# Designing a minibinder against an AsnC/Lrp ligand binding domain protein

The target was a transcription regulator AsnC/Lrp ligand binding domain-containing protein from Chloroflexota.

Target sequence: MTTTAYILIETNVGKSREVAEILRGLEGVQTVDNVTGPYDIITVLSATDLAAVGETVTNNIHVINGITRTVTCLTVGSGQ

Starting binder: SGVDDEVVVLGNNEELLRELARVVRQGPPEIVREALERFEELVEVMANGSEEEREEAIEEYREYLREALEKIEAQ

Modelled complex:
Amino acid sequence: MTTTAYILIETNVGKSREVAEILRGLEGVQTVDNVTGPYDIITVLSATDLAAVGETVTNNIHVINGITRTVTCLTVGSGQ
Amino acid sequence: SGVDDEVVVLGNNEELLRELARVVRQGPPEIVREALERFEELVEVMANGSEEEREEAIEEYREYLREALEKIEAQ
Repeated sequence: MTTTAYILIETNVGKSREVAEILRGLEGVQTVDNVTGPYDIITVLSATDLAAVGETVTNNIHVINGITRTVTCLTVGSGQ
Repeated sequence: SGVDDEVVVLGNNEELLRELARVVRQGPPEIVREALERFEELVEVMANGSEEEREEAIEEYREYLREALEKIEAQ
């Protein structure tokens, strides 16, 4: 049983490839896609529960140089 | 570090996020850009709108994503 979150990430100009490679090395990160539009990266994170999602985002994602904005998308029933 | 951070709860709409991910992975850049621009609009409604406005915005976005996926599959 796991919790899945979708995280939309905006980076500084020229940083998206570096950030994406770092994201791919993080435990729990299922996919990392470079995208176009108002965001630069979409990543899917799987963790044991919502608290673990929050810890990963705060401790492991937000500390990556080059990230300017994140939107973490959660659903109610993620732990069904 | 100055990360601007936002959390959005979409209720029981995980399928909507799976559909968005499919558009992002399979769609041409112009469709992906539009899908993400519209998603940013949805996020704003989820943060600032009434319950009725949020429900309507989710349903409209779901319809948009399904139409976008149909266009992608037809190519």

Every structure and outcome here came from a model's prediction, and none was measured in an experiment.

## The helical face

Our first step, L10K/N12H/L36K, was predicted to diminish binding sharply. Binder L36, in helix 2, had rested against target V35, P38, Y39 and I42, while in the binder's loop L10 made a backbone bond to target L74 and N12 grazed target V76. The variant could not be placed reliably. Burying a charge at position 36 was a plausible cause, though the loop edits may have contributed.

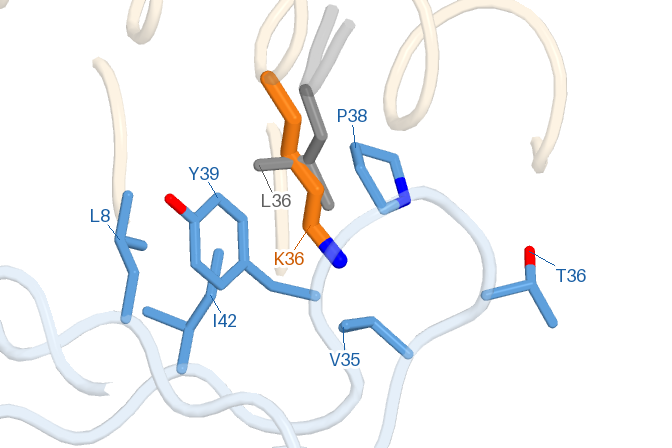
Binder edit L36K, with the old side chain gray, the new one orange, and target residues including V35, P38, Y39 and I42 blue. The close-ups each come from a single predicted structure, whose polar contacts are dashed; a bond that most other predictions lack is treated as absent in the text.

Next came V24M/R25Y in helix 1, which was inferior by the score. Binder V24 had touched target V35 and I42, and binder R25 had a hydrogen bond to target T31 and a salt bridge to D33. No trustworthy pose emerged, but tyrosine could not have supplied that charge pair.

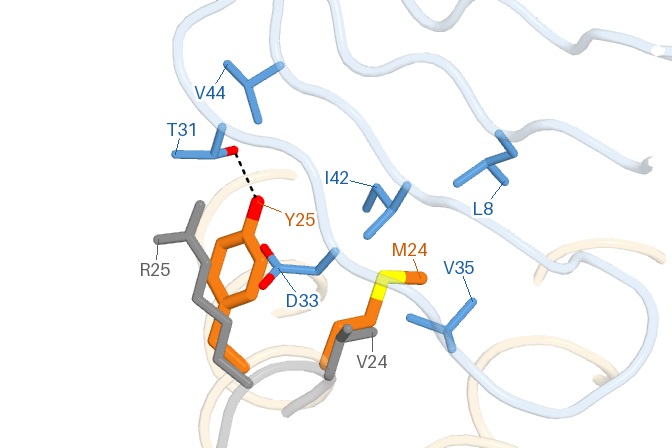
Binder edits V24M/R25Y near target T31, D33, V35 and I42.

L17T/V43E, one edit in each helix, was computed to be unfavorable. Binder L17 had lain against target Y6 and C73, and binder V43 had skimmed target V71. The new placement was uncertain; perhaps polar side chains suited these hydrophobic spots poorly.

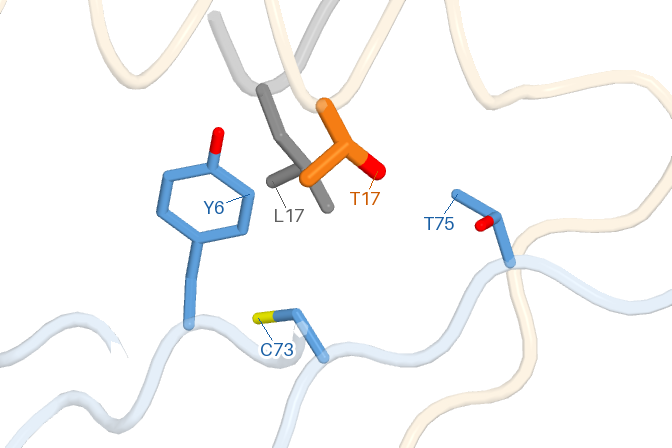
Binder edit L17T beside target Y6, C73 and T75.

## The paired strand and neighboring helices

With V7I/R18V, the score was essentially unchanged, so the starting design remained the incumbent. On the binder's strand, isoleucine met target L74 just as valine had. Position 18, in helix 1, only brushed target Y6 with either side chain.

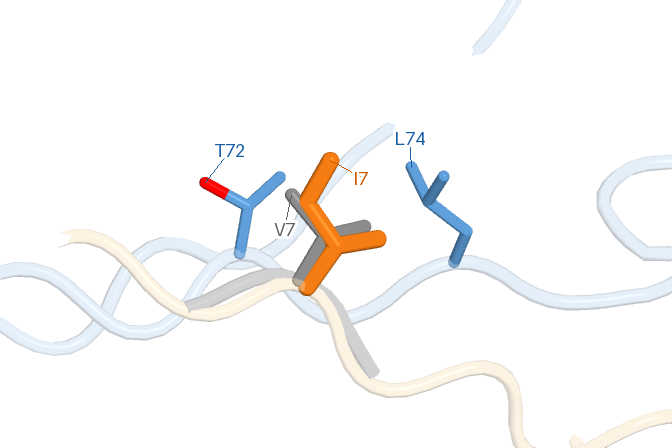
Binder edit V7I beside target T72 and L74.

D5Y/V24W was predicted to boost binding greatly and became the incumbent. On the strand, binder Y5 kept the contact with target H62 and also reached V57. In helix 1, W24 retained target V35 and I42, added Y6 and D33, and hydrogen-bonded to D33. The larger rings presumably covered more surface, but we could not divide the credit between them.

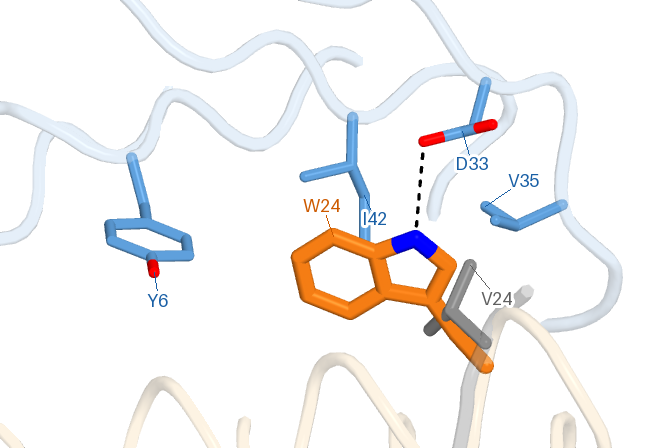
Binder edit V24W among target Y6, D33, V35 and I42.

The modelled interface deteriorated with D4E/F39W. Strand position 4 kept its backbone bonds to target T68 and T70 and its contact with R69. In helix 2, binder F39 had touched target L8 and C73, whereas tryptophan reached only C73, suggesting a poorer fit for the bigger ring.

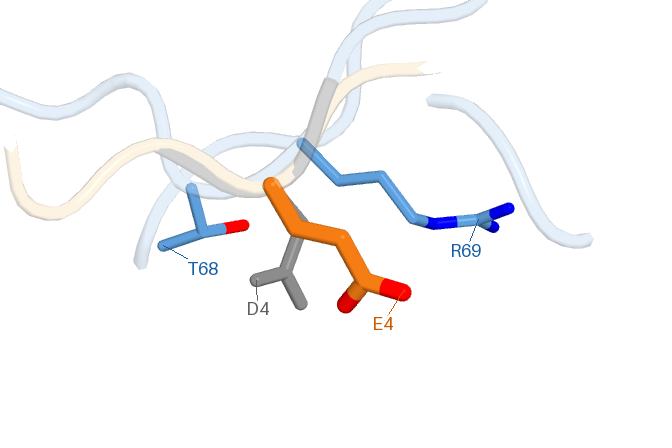
Binder edit D4E beside target T68 and R69.

The following step, E6K/V9L/F39I, was inferior to the incumbent by the score. On the binder's strand, K6 preserved the backbone bonds to target T70 and T72, and L9 made fuller contact with target L74. Binder I39, however, kept target L8 and lost C73. Phenylalanine seemed to span a gap that neither replacement could.

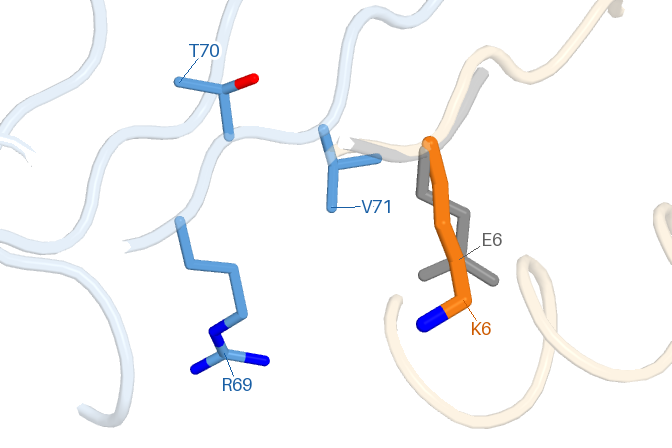
Binder edit E6K near target R69, T70 and V71.

## The two helices and the charges around them

L17H/R25H was computed to be strongly unfavorable. Binder H17 stayed on target Y6 but traded C73 for T4 and a hydrogen bond to T75. Binder H25 touched target Y6 and hydrogen-bonded to D33, giving up arginine's salt bridge and its bond to target T31. Binder W24 also lost hold of target D33. Histidine, short and mostly neutral, was probably a weak substitute for arginine.

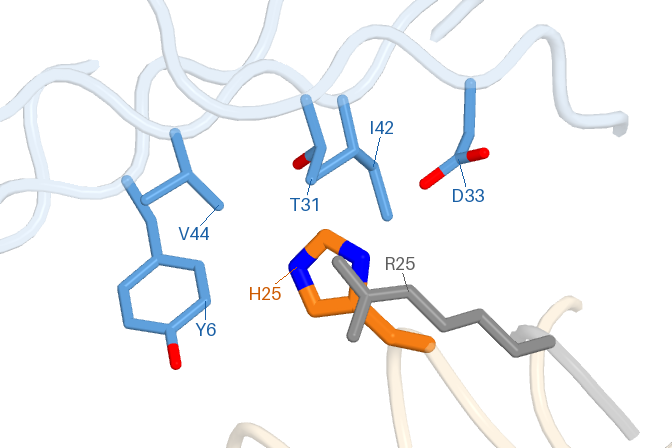
Binder edit R25H near target Y6, T31 and D33.

With R33Y/L36A in helix 2, the modelled interface deteriorated badly. Binder position 33 shifted from target T36 and G37 to G37 and P38. Alanine at 36 kept target P38 but could not reach V35 or I42. Together with the earlier lysine, this suggested that the patch needed a sizeable nonpolar side chain.

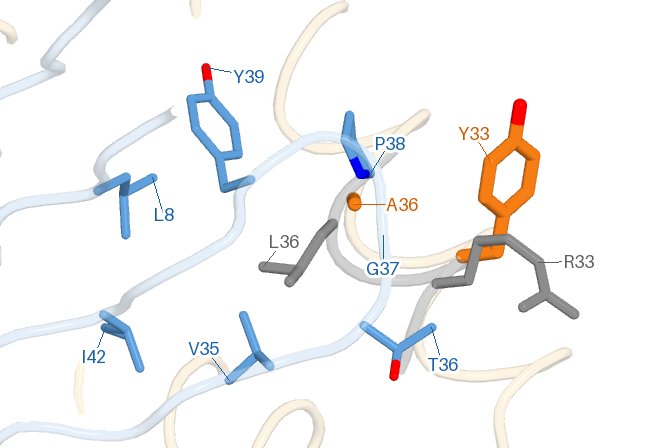
Binder edits R33Y/L36A near target V35, T36, G37, P38 and I42.

D4I/E14L/E40K left predicted binding about where it was. Binder I4 kept the strand contacts, and L14 in helix 1 added target G79 and Q80 to its contact with T75. In helix 2, position 40 stayed against target P38 and Y39 while switching its salt bridge from target R69 to E10. Having a partner of each sign nearby may have made the charge reversal tolerable.

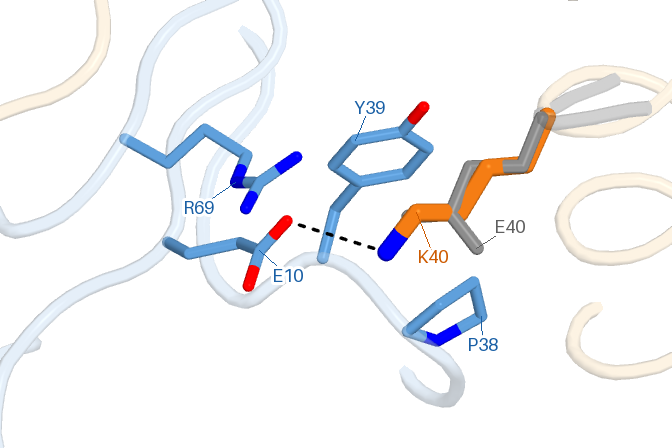
Binder edit E40K among target E10, P38, Y39 and R69.

E6N/L17W was predicted to diminish binding. Binder N6 kept its backbone pairing and touched target V71, while binder W17 added target L74 and T75 to Y6 and C73. Elsewhere, though, binder G11 lost its backbone bond to target V76, and binder V3 left target H62 and R69. The bulky ring may have nudged the strand and its flanking loops.

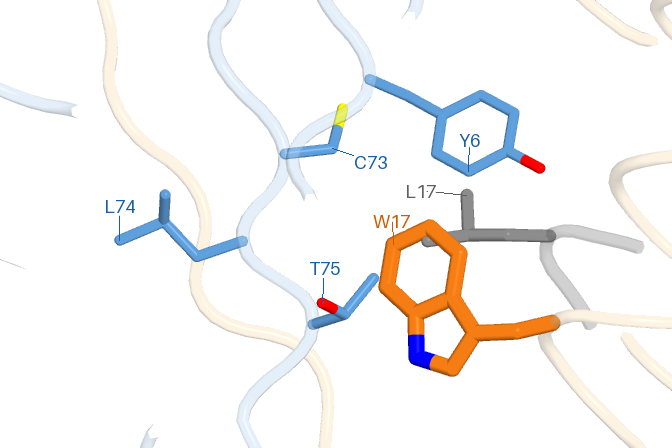
Binder edit L17W against target Y6, C73, L74 and T75.

## The strand, its loops and the helix edges

By the score, V3T/D4Y/R25N was far inferior. In the binder's opening loop, T3 exchanged packing against target H62, I67 and R69 for a hydrogen bond to the I67 backbone. Binder Y4 kept the existing contacts, but N25 hardly reached target D33 and lost T31. Either the lost packing or the lost salt bridge could have been costly.

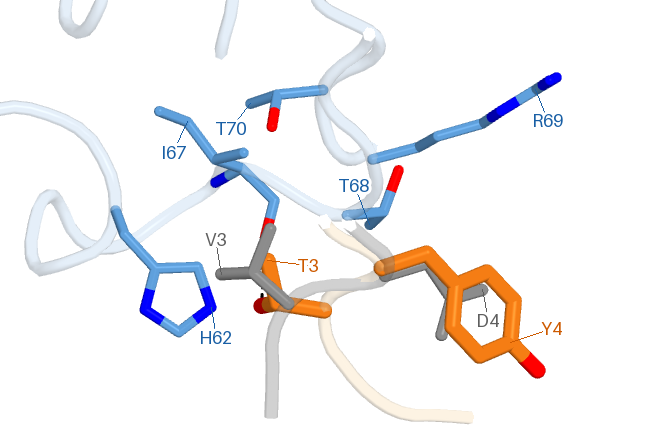
Binder edits V3T/D4Y near target H62, I67, T68 and R69.

V3L/D4R was computed to be favorable and was carried forward. Binder L3 held target H62, I67 and R69 and added T68, while binder R4 made the same contacts as aspartate had. Leucine's longer reach offered a reasonable explanation, although no variant tested it alone.

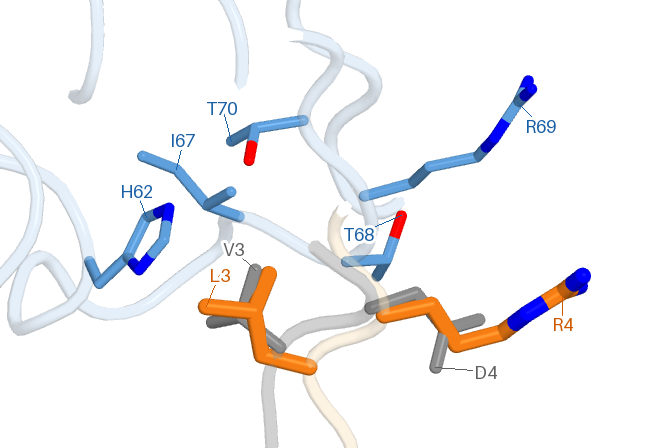
Binder edits V3L/D4R near target H62, I67, T68 and R69.

Then came A21L/E40D, predicted to diminish binding severely. Binder D40 kept the salt bridge to target R69 and gained packing and a hydrogen bond with target Y39. In helix 1, L21 pressed on target Y6, which alanine had only grazed. Meanwhile binder W24 lost target Y6 and its bond to D33, and binder L17 lost target C73. Crowding along helix 1 was the likelier culprit.

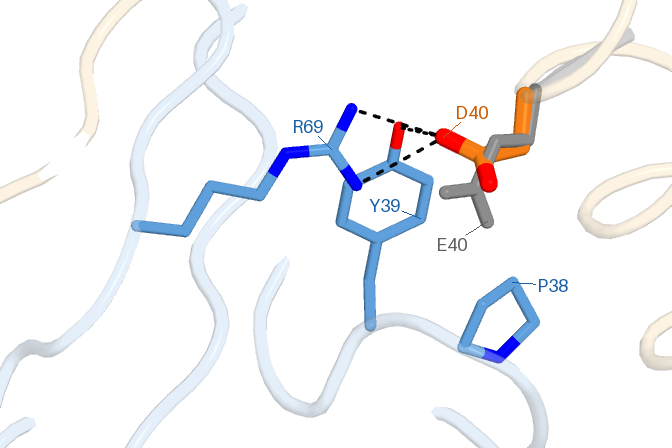
Binder edit E40D beside target P38, Y39 and R69.

With E6R/L10F/G11P, the modelled interface improved, giving us a new incumbent. Binder R6 kept the backbone pairing but gave up a salt bridge to target R69. In the loop, F10 retained its backbone bond to target L74 and gained contact with C73, while P11, lacking an amide hydrogen, lost the bond to target V76. The new aromatic packing or a stiffer loop may have outweighed those losses.

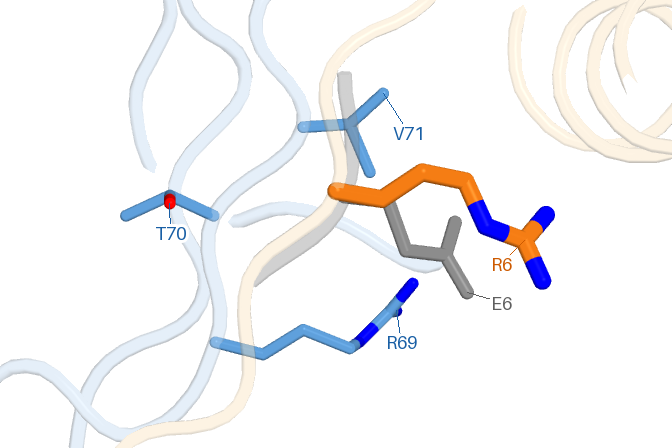
Binder edit E6R near target R69, T70 and V71.

L3A/P11V came out inferior by the score. Binder A3 formed backbone bonds to target H62 and I67 but kept only H62 of leucine's packing partners. Binder V11 touched target C73 and bonded to the L74 backbone. Binder Y5 took over the pairing with target T70 from binder R4 and R6, suggesting that the strand had slipped into a less suitable register.

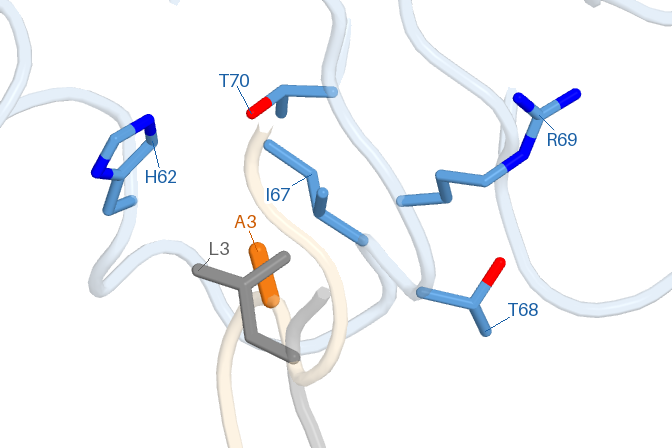
Binder edit L3A near target H62, I67, T68 and R69.

R4L/E14N was computed to be roughly neutral and was not kept. Binder L4 preserved the backbone bonds to target T68 and T70 and touched R69. Binder N14 stayed against target T75 without glutamate's hydrogen bond. Both positions appeared forgiving.

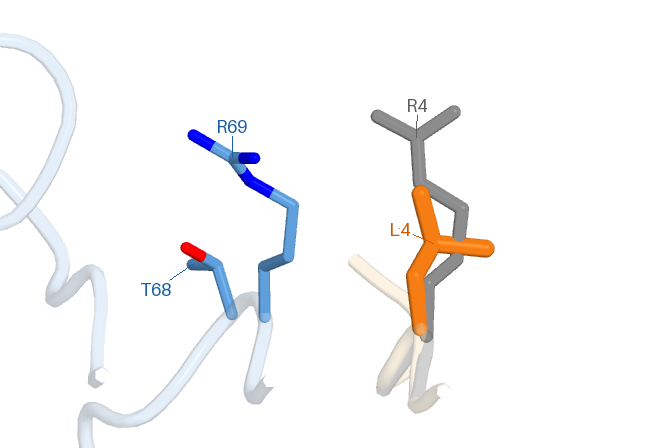
Binder edit R4L beside target T68 and R69.

## The patch around target V35 and Y39

Under W24R/P29Q, the modelled interface deteriorated drastically. Binder W24 had covered target Y6, D33, V35 and I42, and P29, at the start of helix 2, had made a backbone bond to target T36. The variant had no dependable pose. A charge over the nonpolar patch, or an altered helix start, might have been responsible.

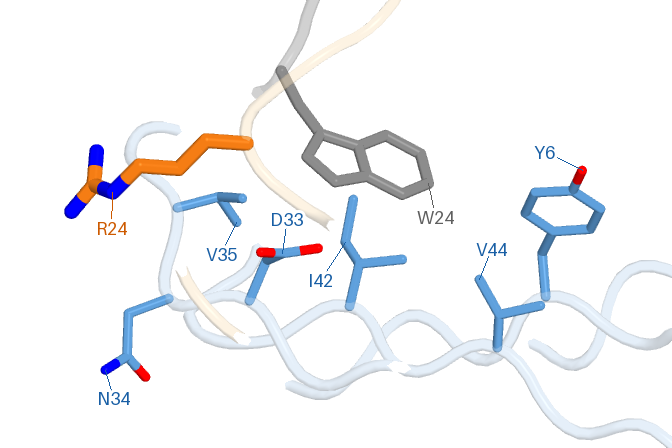
Binder edit W24R, laid onto the earlier design's pose, near target Y6, D33, V35 and I42.

W24A/E40D was superior by the score and became the incumbent. Binder A24 gave up the ring's contacts and merely brushed target V35 and I42, but binder L20 now met I42 and binder L17 regained target C73. Binder D40 lost target P38, kept the R69 salt bridge and added a hydrogen bond to target Y39. So tryptophan was dispensable in this setting, and the earlier setback with E40D more probably came from A21L.

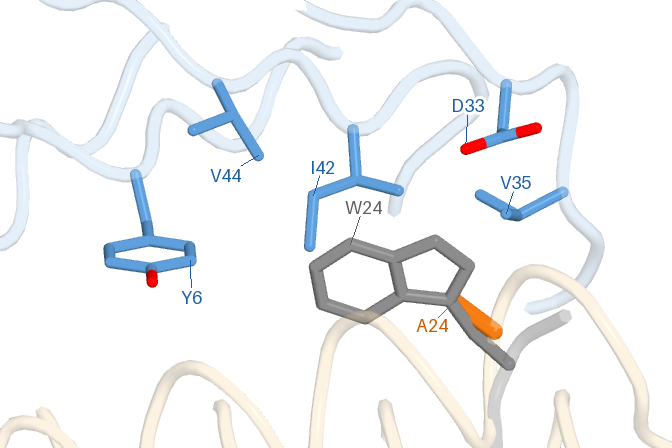
Binder edit W24A near target Y6, D33, V35 and I42.

## The whole interface

That step gave the best design, far superior to the start by the score and with a confidently predicted interface. It carried V3L/D4R/D5Y/E6R/L10F/G11P/V24A/E40D.

Final binder: SGLRYRVVVFPNNEELLRELARVARQGPPEIVREALERFDELVEVMANGSEEEREEAIEEYREYLREALEKIEAQ

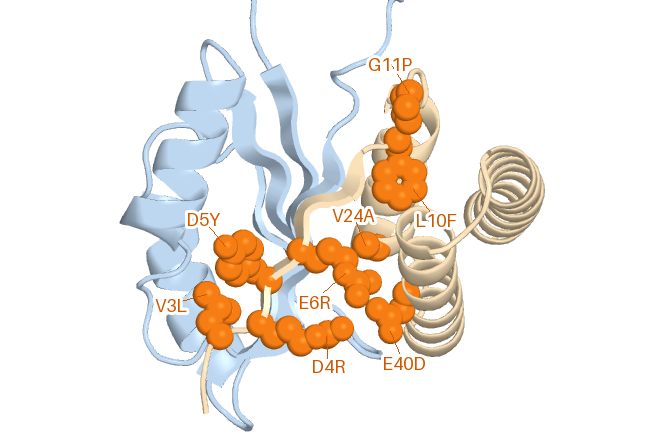
The final complex, with the target pale blue, the binder pale orange and side chains that differ from the start as orange spheres.

What, then, did this target want? Edits always came in groups, so each preference was an inference. The predictions favored a strand whose backbone, at binder positions 4, 6, 8 and 10, paired with target T68, T70, T72 and L74. That pairing survived varied side chains at 4 and 6. Alongside it, the favored designs had leucine at 3 and tyrosine at 5 near target H62, and phenylalanine at 10 against target C73.

On the helices, the predictions favored leucine at 17 against target Y6 and C73, leucine at 36 against target V35 and P38, and phenylalanine at 39 spanning target L8 and C73. They also favored arginine at 25 for target D33. Aspartate at 40 suited target Y39 and R69, although lysine had been tolerated there.

The predictions argued against polar or much smaller residues at binder positions 3 and 36, polar or oversized ones at 17, extra bulk at 21, and replacing R25 or F39. Position 24 appeared in improved designs as both tryptophan and alanine, so size alone did not seem to decide its fit, but a charge there was probably best avoided.